# Fitting a minibinder to a bacterial anti-sigma factor antagonist

The surface this binder covers on a bacterial anti-sigma factor antagonist is a largely helical patch of leucines, isoleucines and a phenylalanine. A polar, serine-bearing edge lies to one side, and charged side chains line the rim. The 93-residue minibinder meets it with its third and fourth helices.

Target sequence: MRAPYLEEKLMQEKAKLSVEAEQGDKATILIVNGRVDGSSVGILENAVQEQINAGNKTLVFDFKDMSYISSAGLRALLIAARLTQKEGGKALFCALADHIAEIFEISGFNEILDIRATRTDALDAL

Starting binder: QKLPLTPEEYAKLGELIEKARKEPNYAELFKKIYEKYKDELKEKEVDNAFAYLLKKYYKEKGEEKELYRRALRGLWQMVMLLVEVADIEEAEQ

This is the structural model for those sequences.
Amino acid sequence: MRAPYLEEKLMQEKAKLSVEAEQGDKATILIVNGRVDGSSVGILENAVQEQINAGNKTLVFDFKDMSYISSAGLRALLIAARLTQKEGGKALFCALADHIAEIFEISGFNEILDIRATRTDALDAL
Amino acid sequence: QKLPLTPEEYAKLGELIEKARKEPNYAELFKKIYEKYKDELKEKEVDNAFAYLLKKYYKEKGEEKELYRRALRGLWQMVMLLVEVADIEEAEQ
């Protein structure tokens, strides 16, 4: 078995979810790409903690390219919102695909999380 | 696989949690509910229930779809209660 092949396969599996941070004037934007499930949710959790540790307490989660979220992912968003609140900041969530937005609505998350239609809408609310 | 609660039970528990949240003694009520259902609140059990209920919600129609919608809401009321109990216990330290 070749080591380069093993590393390539691991990178392909890690590419199921990526979270990129973009620093803005009013907030740090966390751009979530791909699938948030039990195997990938740690990537999201780590990205949030990195921002909190860096002093970036106002977060905007951009879900435009998020295709799926599991129960573990939803729990992580709940925890992130409470963590930013505890730190004196704020979490906003935006750009949900229609099928994801339905999951948020039937789960009752619209009553707890500040969800906006677009990134611009979320930034305008700050 | 078999769910730890039926869809009807998830739905009713969700409604119970929503009502309990409005009570002055909600913190005591939430801790009692947590102690009763803590095994069902384990991460693996929640993940399995979510996947099953969501699949059923999209597959079914009419009244069955509505039952699964209410069950999904109930499951998430339970997950929110878990976070709320942790906050309550932290505040009581």

All structures and binding effects here come from prediction, not experiment. Each design is made from the best so far, called the parent, and compared with it.

## Design 1: Val46→Leu/Asp47→Ala

On binder helix 3, Val46 grazes target Ser71 and Arg75, while Asp47 hydrogen-bonds to Ser71. With both replaced, computed binding holds level. Leu46 and Ala47 only brush Ser71, and the hydrogen bond is gone. The edits could each be neutral, or they could cancel.

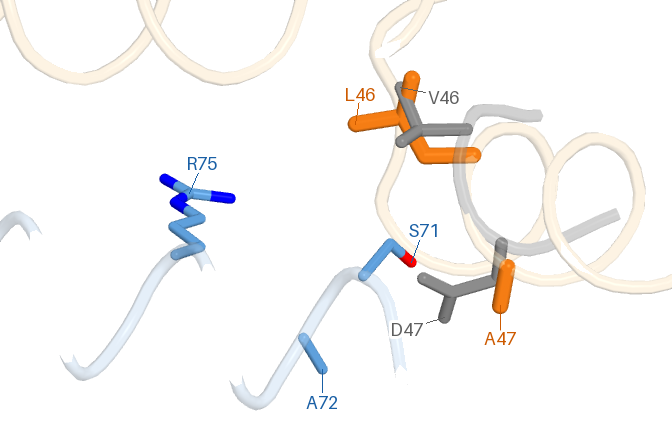
Val46→Leu/Asp47→Ala beside target Ser71, Ala72 and Arg75, with old side chains gray, new ones orange and target residues blue. Throughout, dashed lines are the polar contacts of just the one model drawn; the text counts only contacts that most of the models share.

## Design 2: Tyr57→Gln/Arg69→Lys

Tyr57 on binder helix 3 hydrogen-bonds to target Glu102 and, like Arg69 on helix 4, rests against target Ile106. The edited pair scores about even with the parent. Gln57 keeps the Ile106 contact without the hydrogen bond, and Lys69 scarcely reaches Ile106, suggesting a tolerant rim.

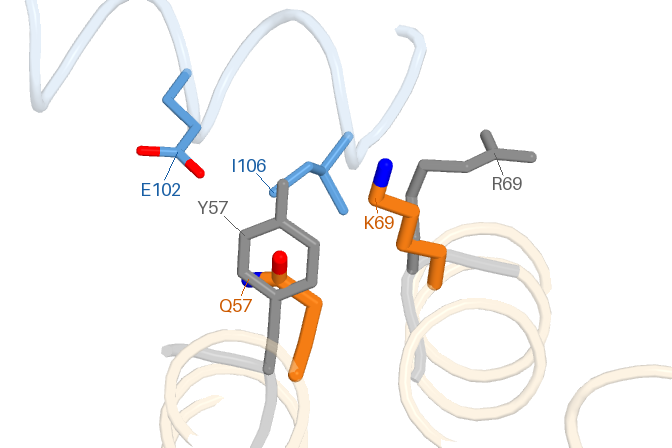
Tyr57→Gln/Arg69→Lys with target Glu102 and Ile106.

## Design 3: Val46→Leu

Binder Val46, in light contact with target Ser71 and Arg75, now changes alone. Computed binding goes up sharply, and this becomes the parent. Leu46 makes a backbone hydrogen bond with Ser71, while binder Asp47 gains bonds to target Ser70 and the Gly38 backbone. Leucine may seat the helix so that the aspartate engages this polar edge, which would explain why the gain is absent with Ala47.

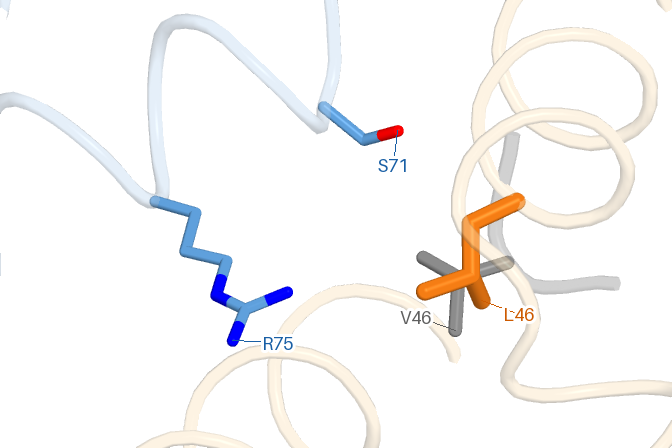
Val46→Leu with target Ser71 and Arg75.

## Design 4: Phe50→Gln

Phe50, on binder helix 3, lies against target Ser70, Ser71, Leu74 and Ile103. Glutamine is predicted to boost binding and is carried forward. It hydrogen-bonds to target Tyr68 and Ser71 and to the backbone of Ile69 and Ser71. Those bonds need not be the cause: the benefit may come from taking a bulky ring off a polar edge.

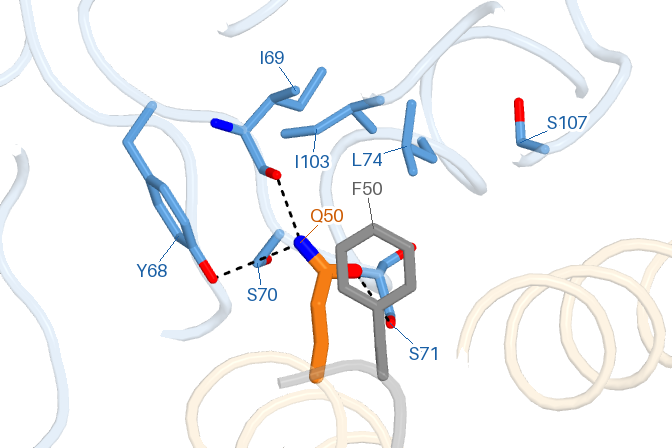
Phe50→Gln with target Tyr68, Ile69, Ser70 and Ser71.

## Design 5: Val79→Asn

Val79, on binder helix 4, sits against target Ser71 and Arg75. The asparagine variant scores below the parent, despite hydrogen-bonding to both. Those bonds probably do not repay the cost of stripping water from an amide where a small hydrophobic group fits.

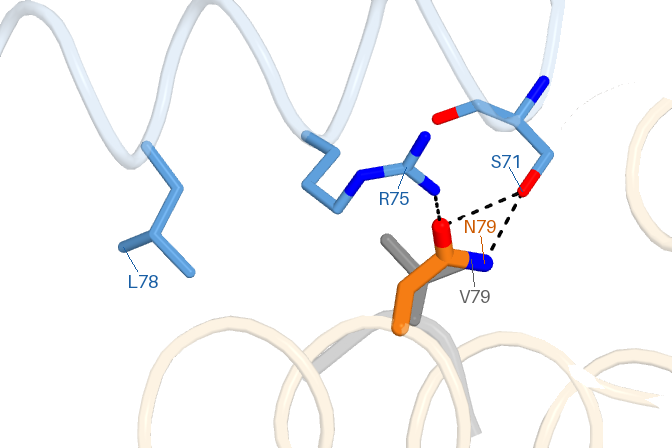
Val79→Asn with target Ser71, Arg75 and Leu78.

## Design 6: Leu54→Pro

Leu54, within binder helix 3, contacts target Ile103. Computed binding goes down steeply with proline. The Ile103 contact survives, but binder Asp47 loses its bond to target Gly38, and binder Gln50 its bonds to Tyr68 and Ile69. Proline lacks a backbone amide hydrogen and likely distorts the helix carrying these residues.

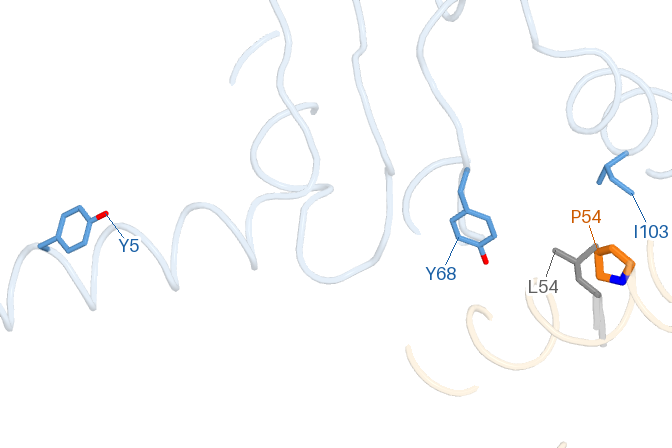
Leu54→Pro with target Tyr5, Tyr68 and Ile103.

## Design 7: Gln50→Phe/Arg73→Lys

Binder Gln50 bonds to the polar edge, and Arg73, on helix 4, to the backbone of target Ile106. Together the edits are computed to be unfavorable. Phe50 trades hydrogen bonds for packing against target Tyr68, Ser70, Ser71 and Leu74, while Lys73 only skims Ile106. The returning ring is a plausible cause, given design 4, but the lysine's share is not isolated.

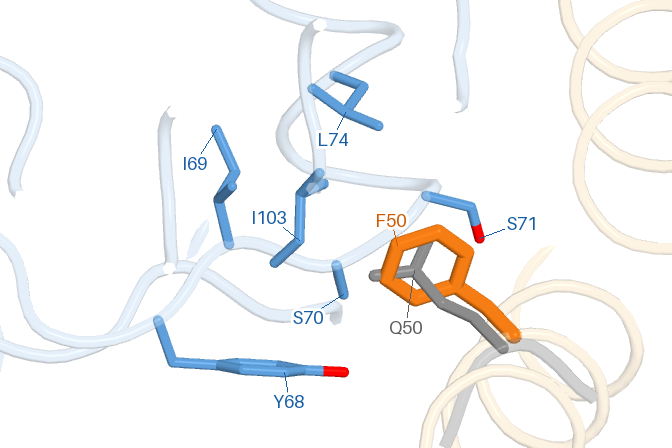
Gln50→Phe with target Tyr68, Ser70, Ser71 and Leu74.

## Design 8: Asn48→Gln

Asn48, on binder helix 3, has no lasting contact with the target. Lengthening it leaves computed binding essentially unchanged. Glutamine finds no steady partner either, presumably the reason it matters so little.

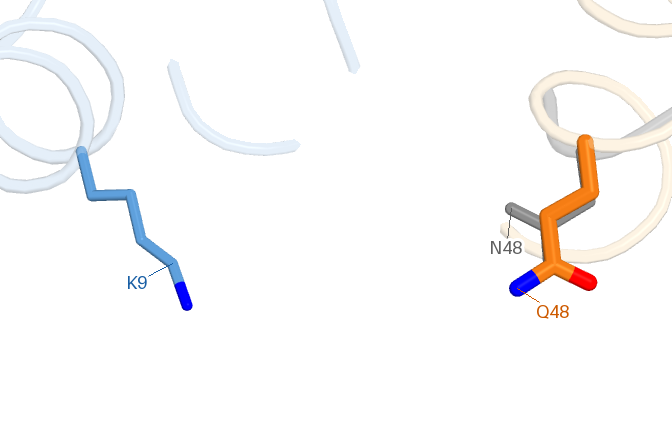
Asn48→Gln with target Lys9.

## Design 9: Gln50→Gly

This edit removes the binder side chain that bonds to target Tyr68, Ile69 and Ser71. The design scores on a par with the parent, which keeps Gln50. Glycine hardly meets Ser71, although binder Trp76 gains a hydrogen bond there and may compensate. Design 4's gain thus seems to owe more to losing phenylalanine than to glutamine's bonds.

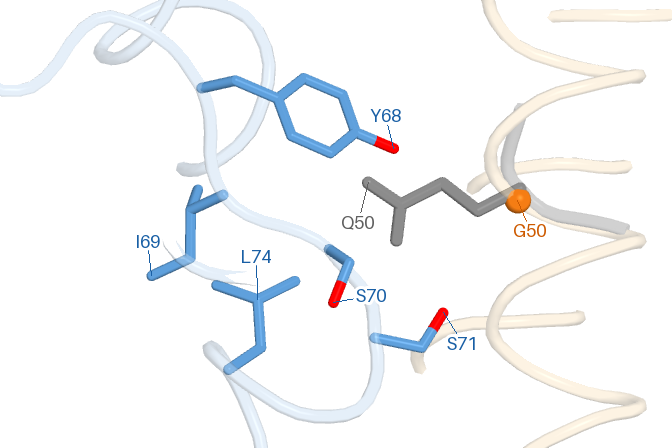
Gln50→Gly with target Tyr68, Ile69, Ser70 and Ser71.

## Design 10: Glu43→Ile/Trp76→Gly

Glu43, on binder helix 3, touches target Ala72, while Trp76, on helix 4, covers target Leu74, Ile103, Ile106 and Ser107. Computed binding goes up, and both edits enter the parent. Ile43 lies against Ala72 and Arg75 of the target. Gly76 makes little contact, but binder Leu72 and Val79 now reach target Ile106 and Phe109, respectively, and binder Arg73 forms a salt bridge with Glu111. Removing the indole may let helix 4 settle, or isoleucine's packing may help; neither edit can be credited alone.

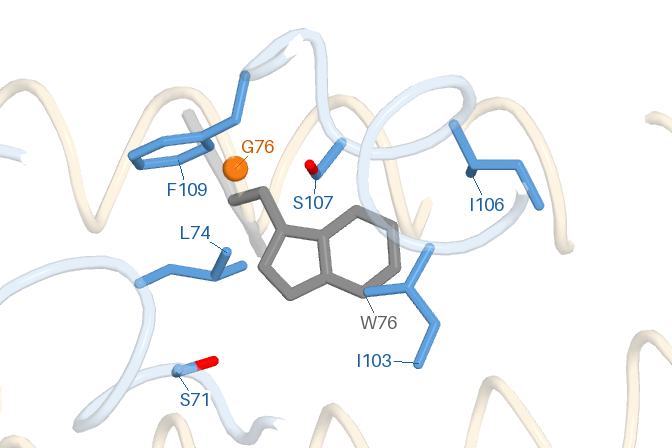
Trp76→Gly with target Leu74, Ile103, Ile106, Ser107 and Phe109.

## Design 11: Val79→Phe

Binder Val79 now nestles among target Ser71, Leu74, Arg75 and Phe109. Phenylalanine is predicted to diminish binding greatly. It retains only Ser71, and binder Asp47 loses its bonds to target Gly38 and Ser70. The ring appears too large for the site and probably displaces neighboring contacts.

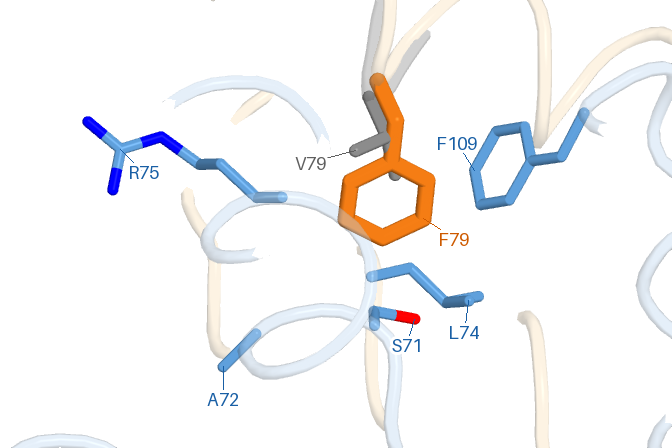
Val79→Phe with target Ser71, Leu74, Arg75 and Phe109.

## Design 12: Leu82→Ile

Leu82, on binder helix 4, just reaches target Arg75. The swap is computed to be neutral. Isoleucine makes the same glancing contact, so branching seems unimportant here.

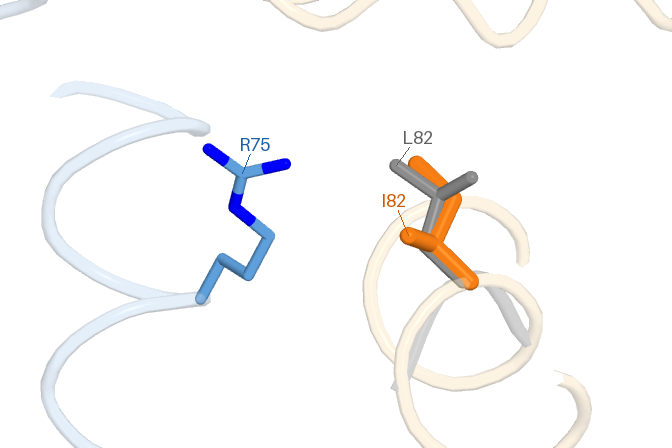
Leu82→Ile with target Arg75.

## Design 13: Asp87→Glu

Asp87, on binder helix 4, forms a salt bridge with target Arg82. Computed binding stays about where it was. Glutamate preserves the bridge, likely because the flexible arginine accommodates either length of acid.

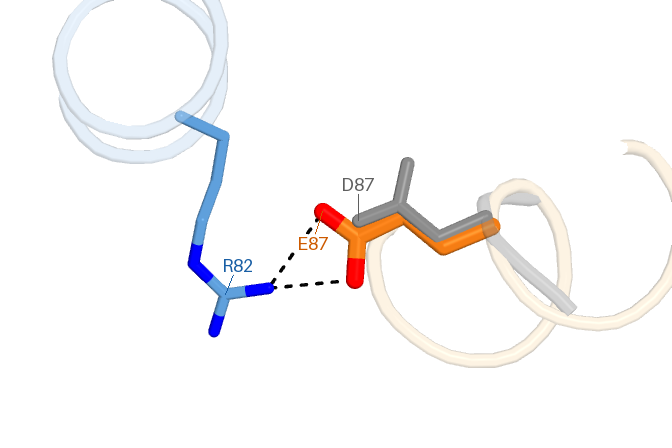
Asp87→Glu with target Arg82.

## Design 14: Tyr58→His

Tyr58, on binder helix 3, leans on target Glu102 and hydrogen-bonds to it. Histidine scores much like the parent. It keeps a bond to Glu102 while binder Tyr57 loses its own, so one donor may suffice.

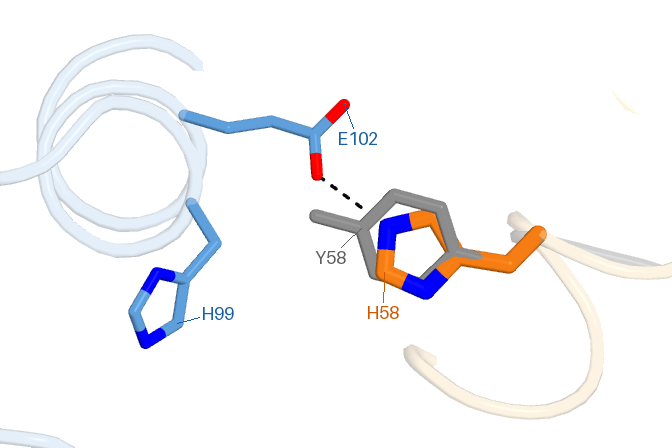
Tyr58→His with target His99 and Glu102.

## Design 15: Ala51→Ile

Ala51, on binder helix 3, lightly touches target Tyr68. The larger side chain makes no clear difference to predicted binding. Isoleucine brushes target Leu10, Arg35 and Tyr68, apparently too loosely to bury useful surface.

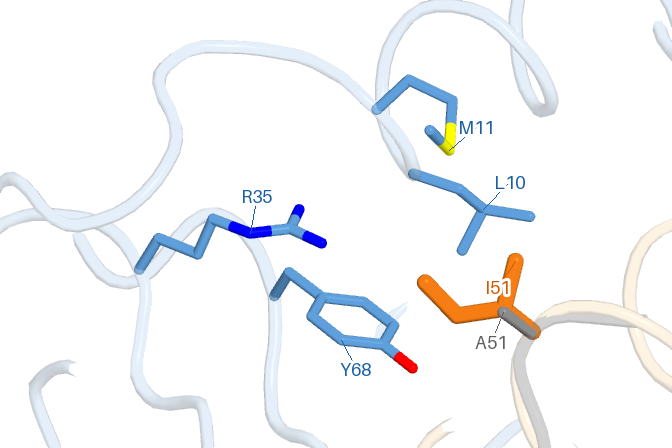
Ala51→Ile with target Leu10, Met11, Arg35 and Tyr68, the old binder superposed on the new pose.

## Design 16: Leu82→Val/Glu90→Gln

On binder helix 4, Leu82 grazes target Arg75 and Glu90 pairs with target Lys86. Computed binding is little changed. Val82 still grazes Arg75, while Gln90 gives up the salt bridge, which is probably worth little at the rim, where water competes.

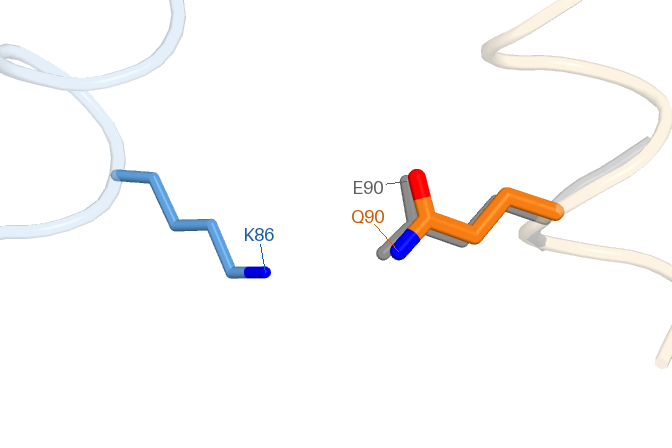
Glu90→Gln with target Lys86.

## Design 17: Ala27→Lys

Ala27 lies on binder helix 2, away from the interface. Lysine scores level with the parent. It too has no steady target contact, so its charge is presumably too distant to matter.

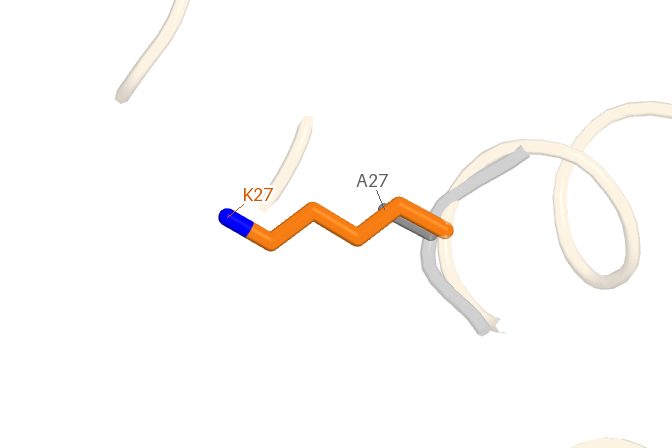
Ala27→Lys, with no target residue near enough to draw.

## Design 18: Arg69→Lys

Arg69, on binder helix 4, rests on target Ile106. The edit is predicted to leave binding about the same. Lysine keeps the contact, suggesting that either residue's aliphatic stem will serve.

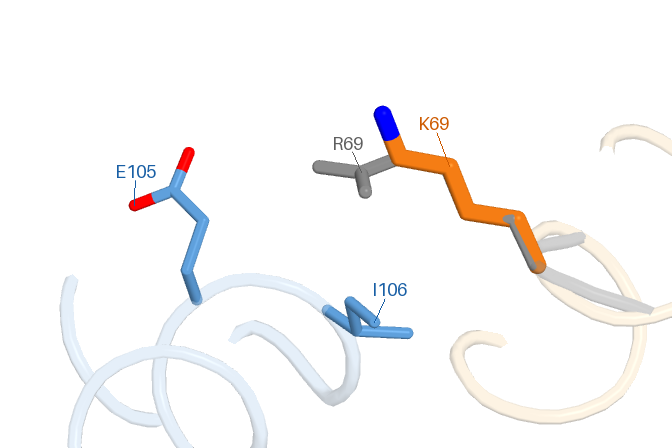
Arg69→Lys with target Glu105 and Ile106.

## What the target wants from a binder

The best overall is design 10, which carries Glu43→Ile/Val46→Leu/Phe50→Gln/Trp76→Gly. Its computed binding is far above the start's, and its interface is confidently predicted.

Final binder: QKLPLTPEEYAKLGELIEKARKEPNYAELFKKIYEKYKDELKIKELDNAQAYLLKKYYKEKGEEKELYRRALRGLGQMVMLLVEVADIEEAEQ

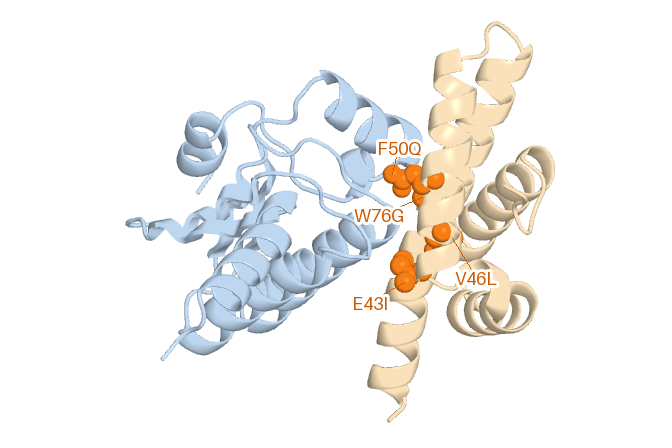
The final complex, target pale blue and binder pale orange, with side chains that differ from the start as orange spheres.

At the polar edge around target Ser70 and Ser71, the predictions favor binder Leu46 together with Asp47, and glutamine or glycine over phenylalanine at position 50. Over the hydrophobic patch they favor a compact nonpolar side chain, valine, at binder position 79. Nearby, binder Leu54, Leu72, Met80 and Val83 cover target Ile103, Ile106, Phe109 and Leu78. Binder Ile43 and Gly76 are favored as a pair.

Around the rim, binder Tyr57 and Tyr58 bond to target Glu102, and binder Arg73, Asp87 and Glu90 meet opposite charges, though most modest edits there leave computed binding unchanged. The predictions argue against proline at binder position 54, an amide or aromatic ring at 79, and trimming Asp47 to alanine beside Leu46.